Designing a nanobody against a DUF4286 family protein from Mesonia

The target is a DUF4286 family protein from the bacterium Mesonia, and the sequence used may be just one domain of it.

Target sequence: MFIFNITVNIQEDIQEAWVDWVKHTYMPRMLSLDTFSKAVMTRVLVEEEMGGYTYSIQYTVPNKTKLESFRAKNKNPLGETPMLFKDKFVYFTTELHIIDEQ

The binder was a nanobody, which started as: EVQLLESGGGLVQPGGSLRLSCAASGRPLSDFYMAWFRQAPGKERELVSEITTGGKTGYADSVKGRFTISRDNSKNTLYLQMNSLKPEDTAVYYCNAKRGSKSGYSEYWGQGTLVTVSS

The site lay on a helical stretch of the target from Glu16 to Ser32 and a neighbouring patch of helix and loop from Pro82 to Lys86. Both chains are numbered sequentially, without an antibody numbering scheme. All structures and effects here were computed from models of the interface, not measured. The starting nanobody, which had no reliable predicted pose, served as the first running best.

1. Tyr33→Thr in the binder's CDR1 and Tyr105→Phe in CDR3 were together predicted to be harmful. One removed an aromatic ring and the other only a hydroxyl, but with no trustworthy pose before or after, neither could be tied to a lost contact.

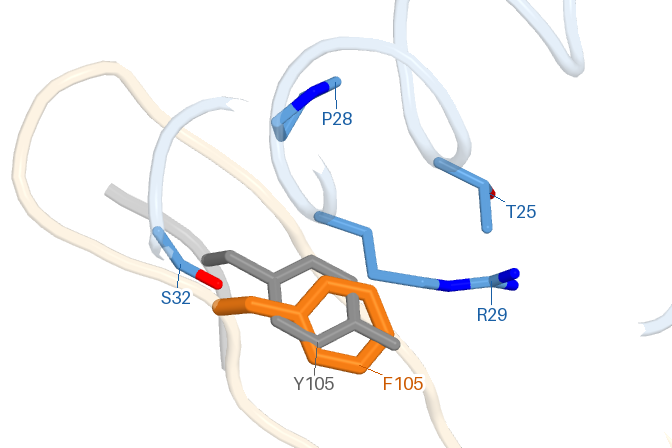
Tyr105→Phe near target Thr25, Pro28, Arg29 and Ser32, with the old side chain gray, the new one orange and target residues blue. Throughout, dashed lines are the polar contacts of just the one model drawn; the discussion ignores those that don't recur across predictions.

2. Lys98→Phe, in CDR3, was also predicted to be harmful. It traded a flexible positive side chain for a bulky ring. The nanobody's placement remained uncertain, so contacts offered no explanation.

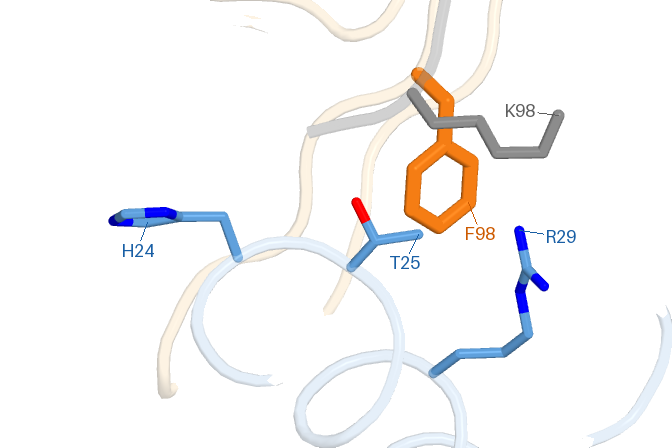
Lys98→Phe with target His24, Thr25 and Arg29.

3. The CDR2 pair Gly54→Ala and Lys56→Asn was predicted to be harmless, though no help either. Adding a methyl group and removing a charge left the nanobody without a settled pose, and the start remained the running best.

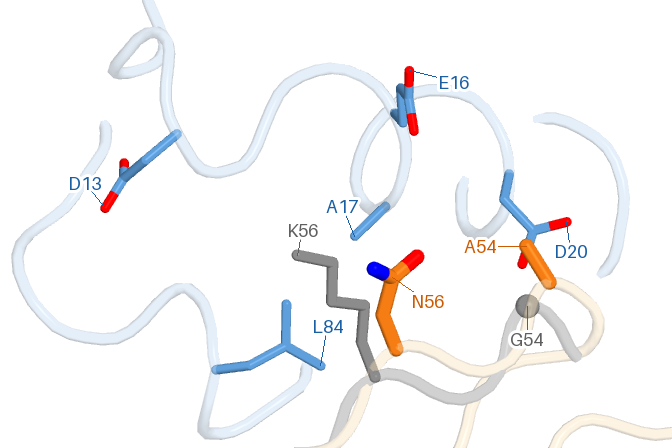
Gly54→Ala and Lys56→Asn with target Asp13, Glu16, Ala17, Asp20 and Leu84.

4. On its own, Tyr33→Asp was predicted to be harmful. There was still no dependable interface to inspect, though this and design 1 hinted that a small polar residue was a poor replacement for the ring.

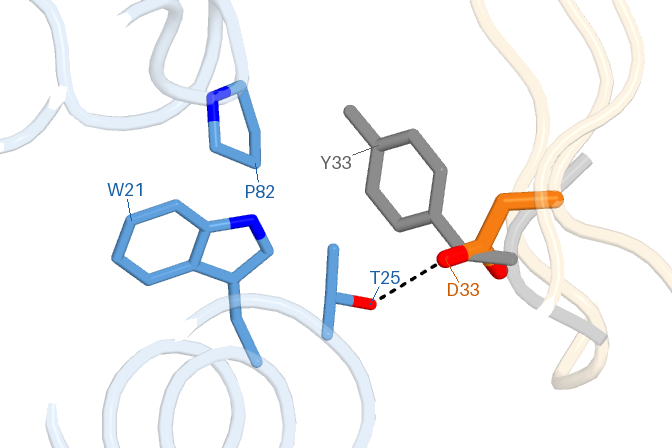
Tyr33→Asp with target Trp21, Thr25 and Pro82.

5. In CDR2, Glu50→Ile came out as harmful in the prediction. Isoleucine is hydrophobic and lacks glutamate's hydrogen-bonding carboxylate, but neither version docked convincingly enough to show whether that mattered.

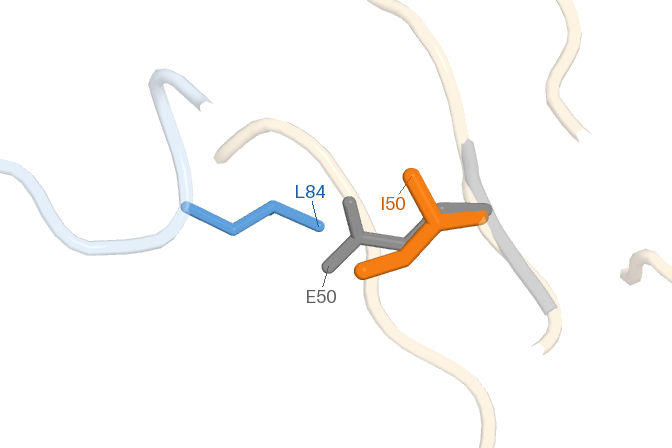
Glu50→Ile near target Leu84, with the old binder laid onto the new pose.

6. Combining Thr57→Gly in CDR2 with Tyr105→Val in CDR3 was predicted to be harmful. Both substitutions removed bulk, the pose stayed unresolved, and the cost could not be assigned to either.

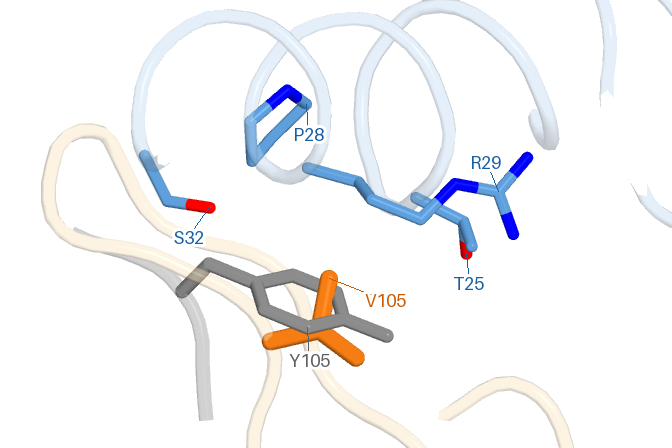
Tyr105→Val with target Thr25, Pro28, Arg29 and Ser32.

7. Lys56→Phe, in CDR2, was predicted to be very helpful and became the running best. The nanobody now had a defined pose, with Phe56 lying against the target's Glu16, Ala17 and Asp20. Alanine's small side chain probably left room on the helix for a flat ring, flanked by the carbon stems of the acidic residues. Asparagine had brought no such gain in design 3.

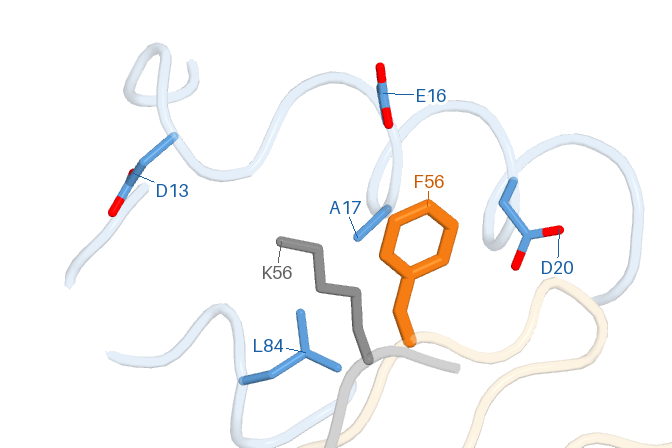
Lys56→Phe with target Asp13, Glu16, Ala17, Asp20 and Leu84.

8. Tyr59→Asn in CDR2 and Gly100→Ser in CDR3 were predicted to be helpful, and both joined Phe56 in the running best. Position 59 only grazed target Met83 either way. Gly100 had brushed His24 and Pro28, whereas Ser100 rested on Arg29, and the binder's Lys102 gained packing on Leu31. Meanwhile, the binder's Thr52 and Thr53 lost hydrogen bonds to Asp20, and Tyr105 came off Arg29. A better-seated CDR3 may have outweighed these losses, but neither substitution was tested alone.

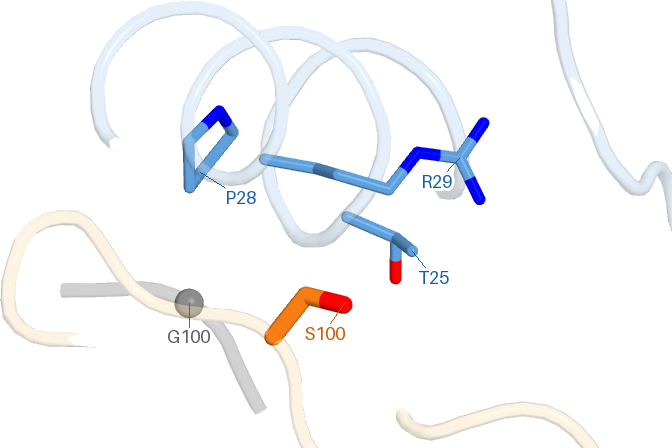
Gly100→Ser with target Thr25, Pro28 and Arg29.

9. Prediction marked the CDR2 substitutions Phe56→Ser and Thr57→Pro as very harmful. Serine kept the contact with target Ala17 but lost Glu16 and Asp20, while proline, like threonine, hardly reached Leu84. New contacts did not compensate: binder Tyr33 packed on Pro82, Thr53 hydrogen-bonded to Asp20, and Asp61 formed a salt bridge with Lys86. The missing ring was a likely cause, although proline could also have strained the loop.

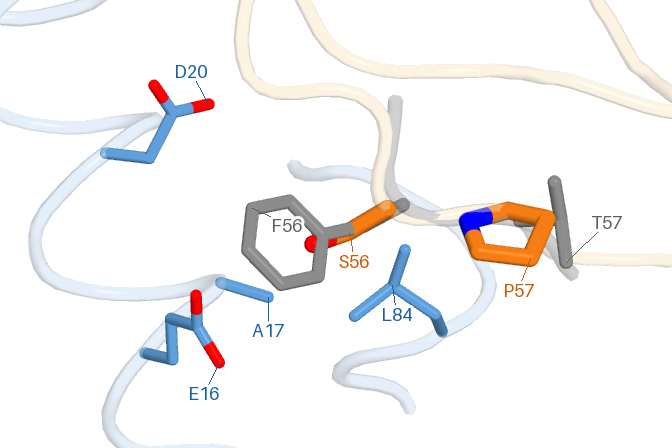
Phe56→Ser and Thr57→Pro with target Glu16, Ala17, Asp20 and Leu84.

10. Tyr33→Trp together with Lys98→Phe was predicted to be very harmful. In the running best, Tyr33 skimmed target Pro82 and Lys98 made a salt bridge with Glu80; the variant had no credible pose. Phenylalanine could not keep that charge pair, in line with design 2, and tryptophan may have been too large.

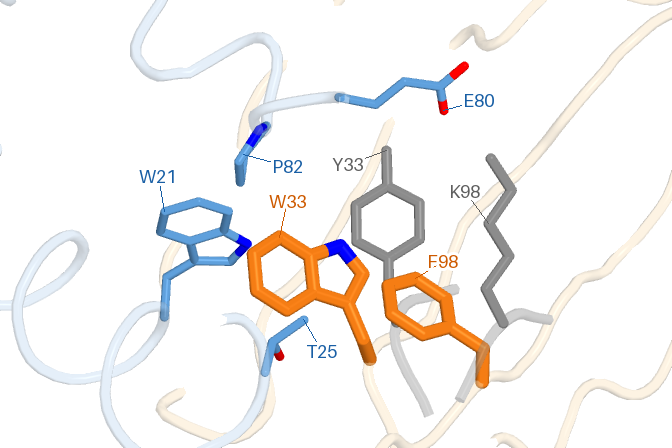
Tyr33→Trp and Lys98→Phe with target Trp21, Thr25, Glu80 and Pro82.

11. Phe56→Leu and Ser100→Asn were likewise predicted to be very harmful. The old residues had packed on the target's Glu16–Asp20 patch and on Arg29, respectively, and without them the pose dissolved. Leucine is hydrophobic but not flat, and asparagine is bulkier than serine, so either might have fitted poorly.

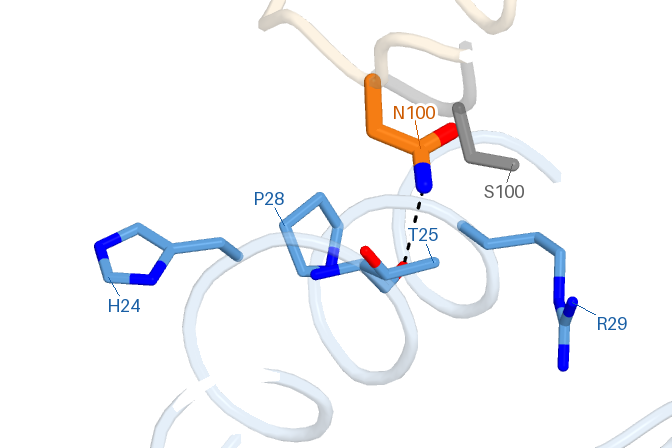
Ser100→Asn with target His24, Thr25, Pro28 and Arg29.

12. Tyr33→Phe in CDR1 with Thr53→Gln in CDR2 was predicted to be helpful, and both were carried into the running best. Where Tyr33 had just reached target Pro82, Phe33 packed on it and on Trp21. Thr53 had only skirted Asp20, His24 and Thr25; the longer Gln53 lay against His24 and hydrogen-bonded to its backbone and to Thr25. The binder's Thr52 also regained its hydrogen bond to Asp20. A ring without a hydroxyl plausibly suited the nonpolar patch, and an amide the polar one, but their shares of the gain were unknown.

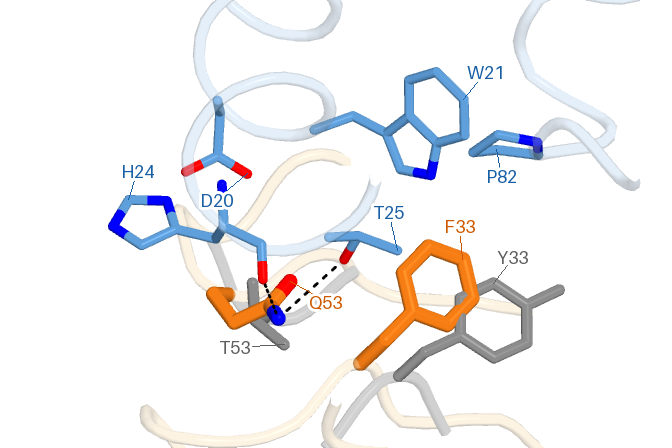
Tyr33→Phe and Thr53→Gln with target Asp20, Trp21, His24, Thr25 and Pro82.

13. The pairing of Phe33→Leu with Gly104→Glu in CDR3 was predicted to be very harmful. Leucine managed only glancing contact with target Trp21, Thr25 and Pro82, apparently filling the space less well than the ring. Gly104 had lightly touched Ser32, while glutamate found no lasting partner. Either change could have contributed.

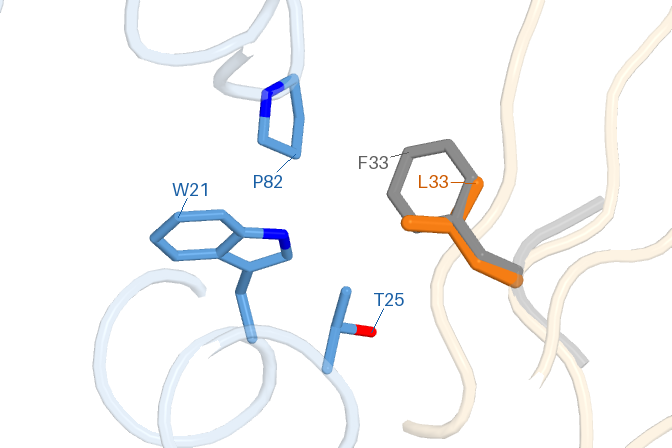
Phe33→Leu with target Trp21, Thr25 and Pro82.

14. For Glu50→Val with Ser100→Met, the predicted effect was very harmful. Glu50 had packed on target Pro82, Met83 and Leu84 and hydrogen-bonded to the backbone of the latter two, while Ser100 had sat against Pro28 and Arg29. No reliable pose survived. Valine's side chain cannot make those hydrogen bonds, and methionine may have crowded a spot suited to serine.

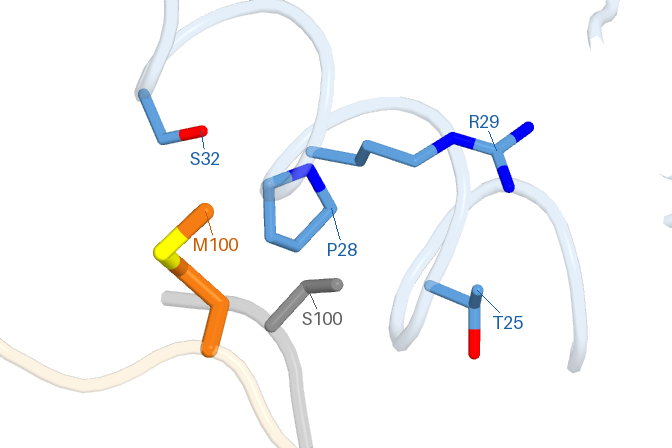
Ser100→Met with target Thr25, Pro28, Arg29 and Ser32, the variant laid onto the earlier design's pose.

15. Gly54→Ile and Phe56→Gln, both in CDR2, were predicted to be very harmful. Gly54's backbone had hydrogen-bonded to target Asp20, beside the packing of Phe56, and the variant could no longer be placed with confidence. Branched isoleucine may have obstructed that close approach, and glutamine offered no ring to cover Ala17.

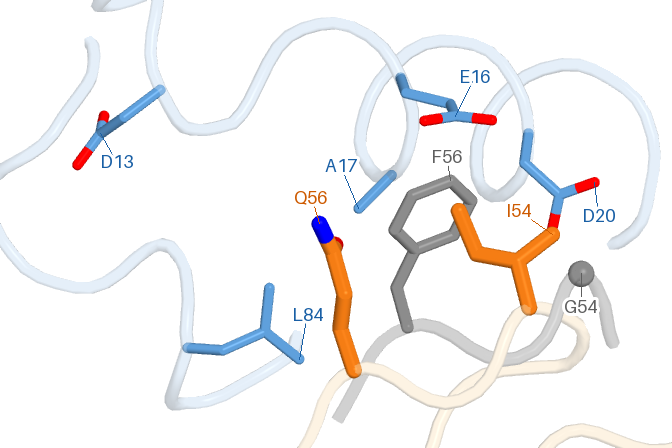
Gly54→Ile and Phe56→Gln with target Asp13, Glu16, Ala17, Asp20 and Leu84.

16. Making Phe33→Leu alongside Glu50→Thr was predicted to be very harmful. The old residues had covered target Trp21 and Pro82 through Leu84, and the new pair gave no dependable pose. Threonine can hydrogen-bond but, like isoleucine and valine, is uncharged and may have been too short to replace glutamate. Leu33 could have shared the blame.

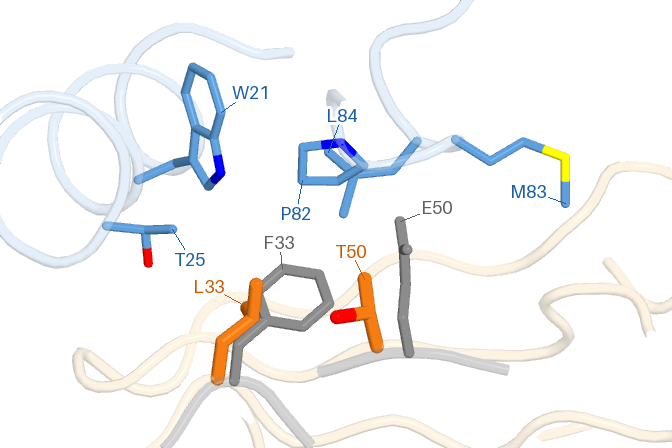
Phe33→Leu and Glu50→Thr with target Trp21, Thr25, Pro82, Met83 and Leu84.

17. The lone reversion Phe56→Lys was predicted to be very harmful. Lysine still packed on target Glu16 and Ala17 and even formed a salt bridge with Glu16, but it lost the packing on Asp20. An exposed charge pair seemed a poor exchange for a broad, rigid ring, despite the acidic surroundings.

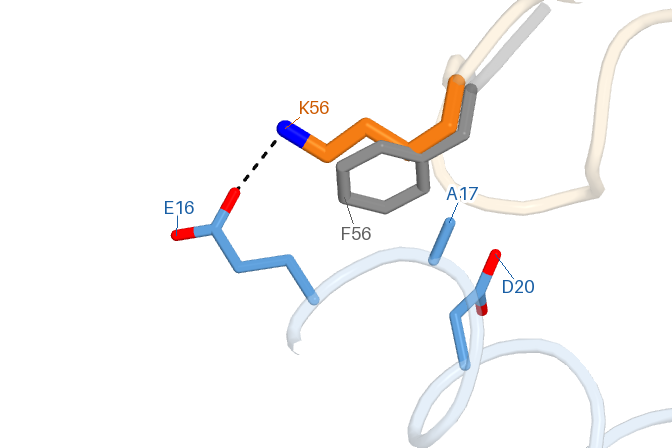
Phe56→Lys with target Glu16, Ala17 and Asp20.

The overall best was design 12, carrying Tyr33→Phe, Thr53→Gln, Lys56→Phe, Tyr59→Asn and Gly100→Ser. It was predicted to be far better than the start, although its modelled interface was only moderately confident.

Final sequence: EVQLLESGGGLVQPGGSLRLSCAASGRPLSDFFMAWFRQAPGKERELVSEITQGGFTGNADSVKGRFTISRDNSKNTLYLQMNSLKPEDTAVYYCNAKRSSKSGYSEYWGQGTLVTVSS

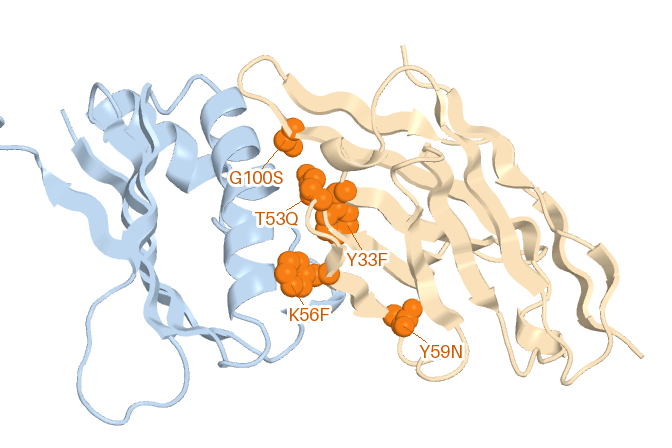
The whole final complex, with the target pale blue, the binder pale orange and side chains that differ from the start as orange spheres.

The predictions favored an interface carried mainly by CDR2. The clearest preference, isolated in both directions, was for phenylalanine at binder position 56, over the target's Glu16, Ala17 and Asp20. Nearby, Thr52 and the backbone of Gly54 hydrogen-bonded to Asp20, and Gln53 reached His24 and Thr25. Glu50 held the backbone of Met83 and Leu84, with framework Leu47 packing on Met83. Outside CDR2, the favored arrangement put a phenylalanine at 33 against Trp21 and Pro82, a small serine at 100 against Pro28 and Arg29, and Lys102 against Leu31.

The predictions argued against giving up the ring at 56, even for a salt bridge, and against aspartate at 33, isoleucine at 50 or phenylalanine at 98. More tentatively, since these came only from paired substitutions, they disfavored threonine, leucine or tryptophan at 33, valine or threonine at 50, and bulky side chains at 54 or 100.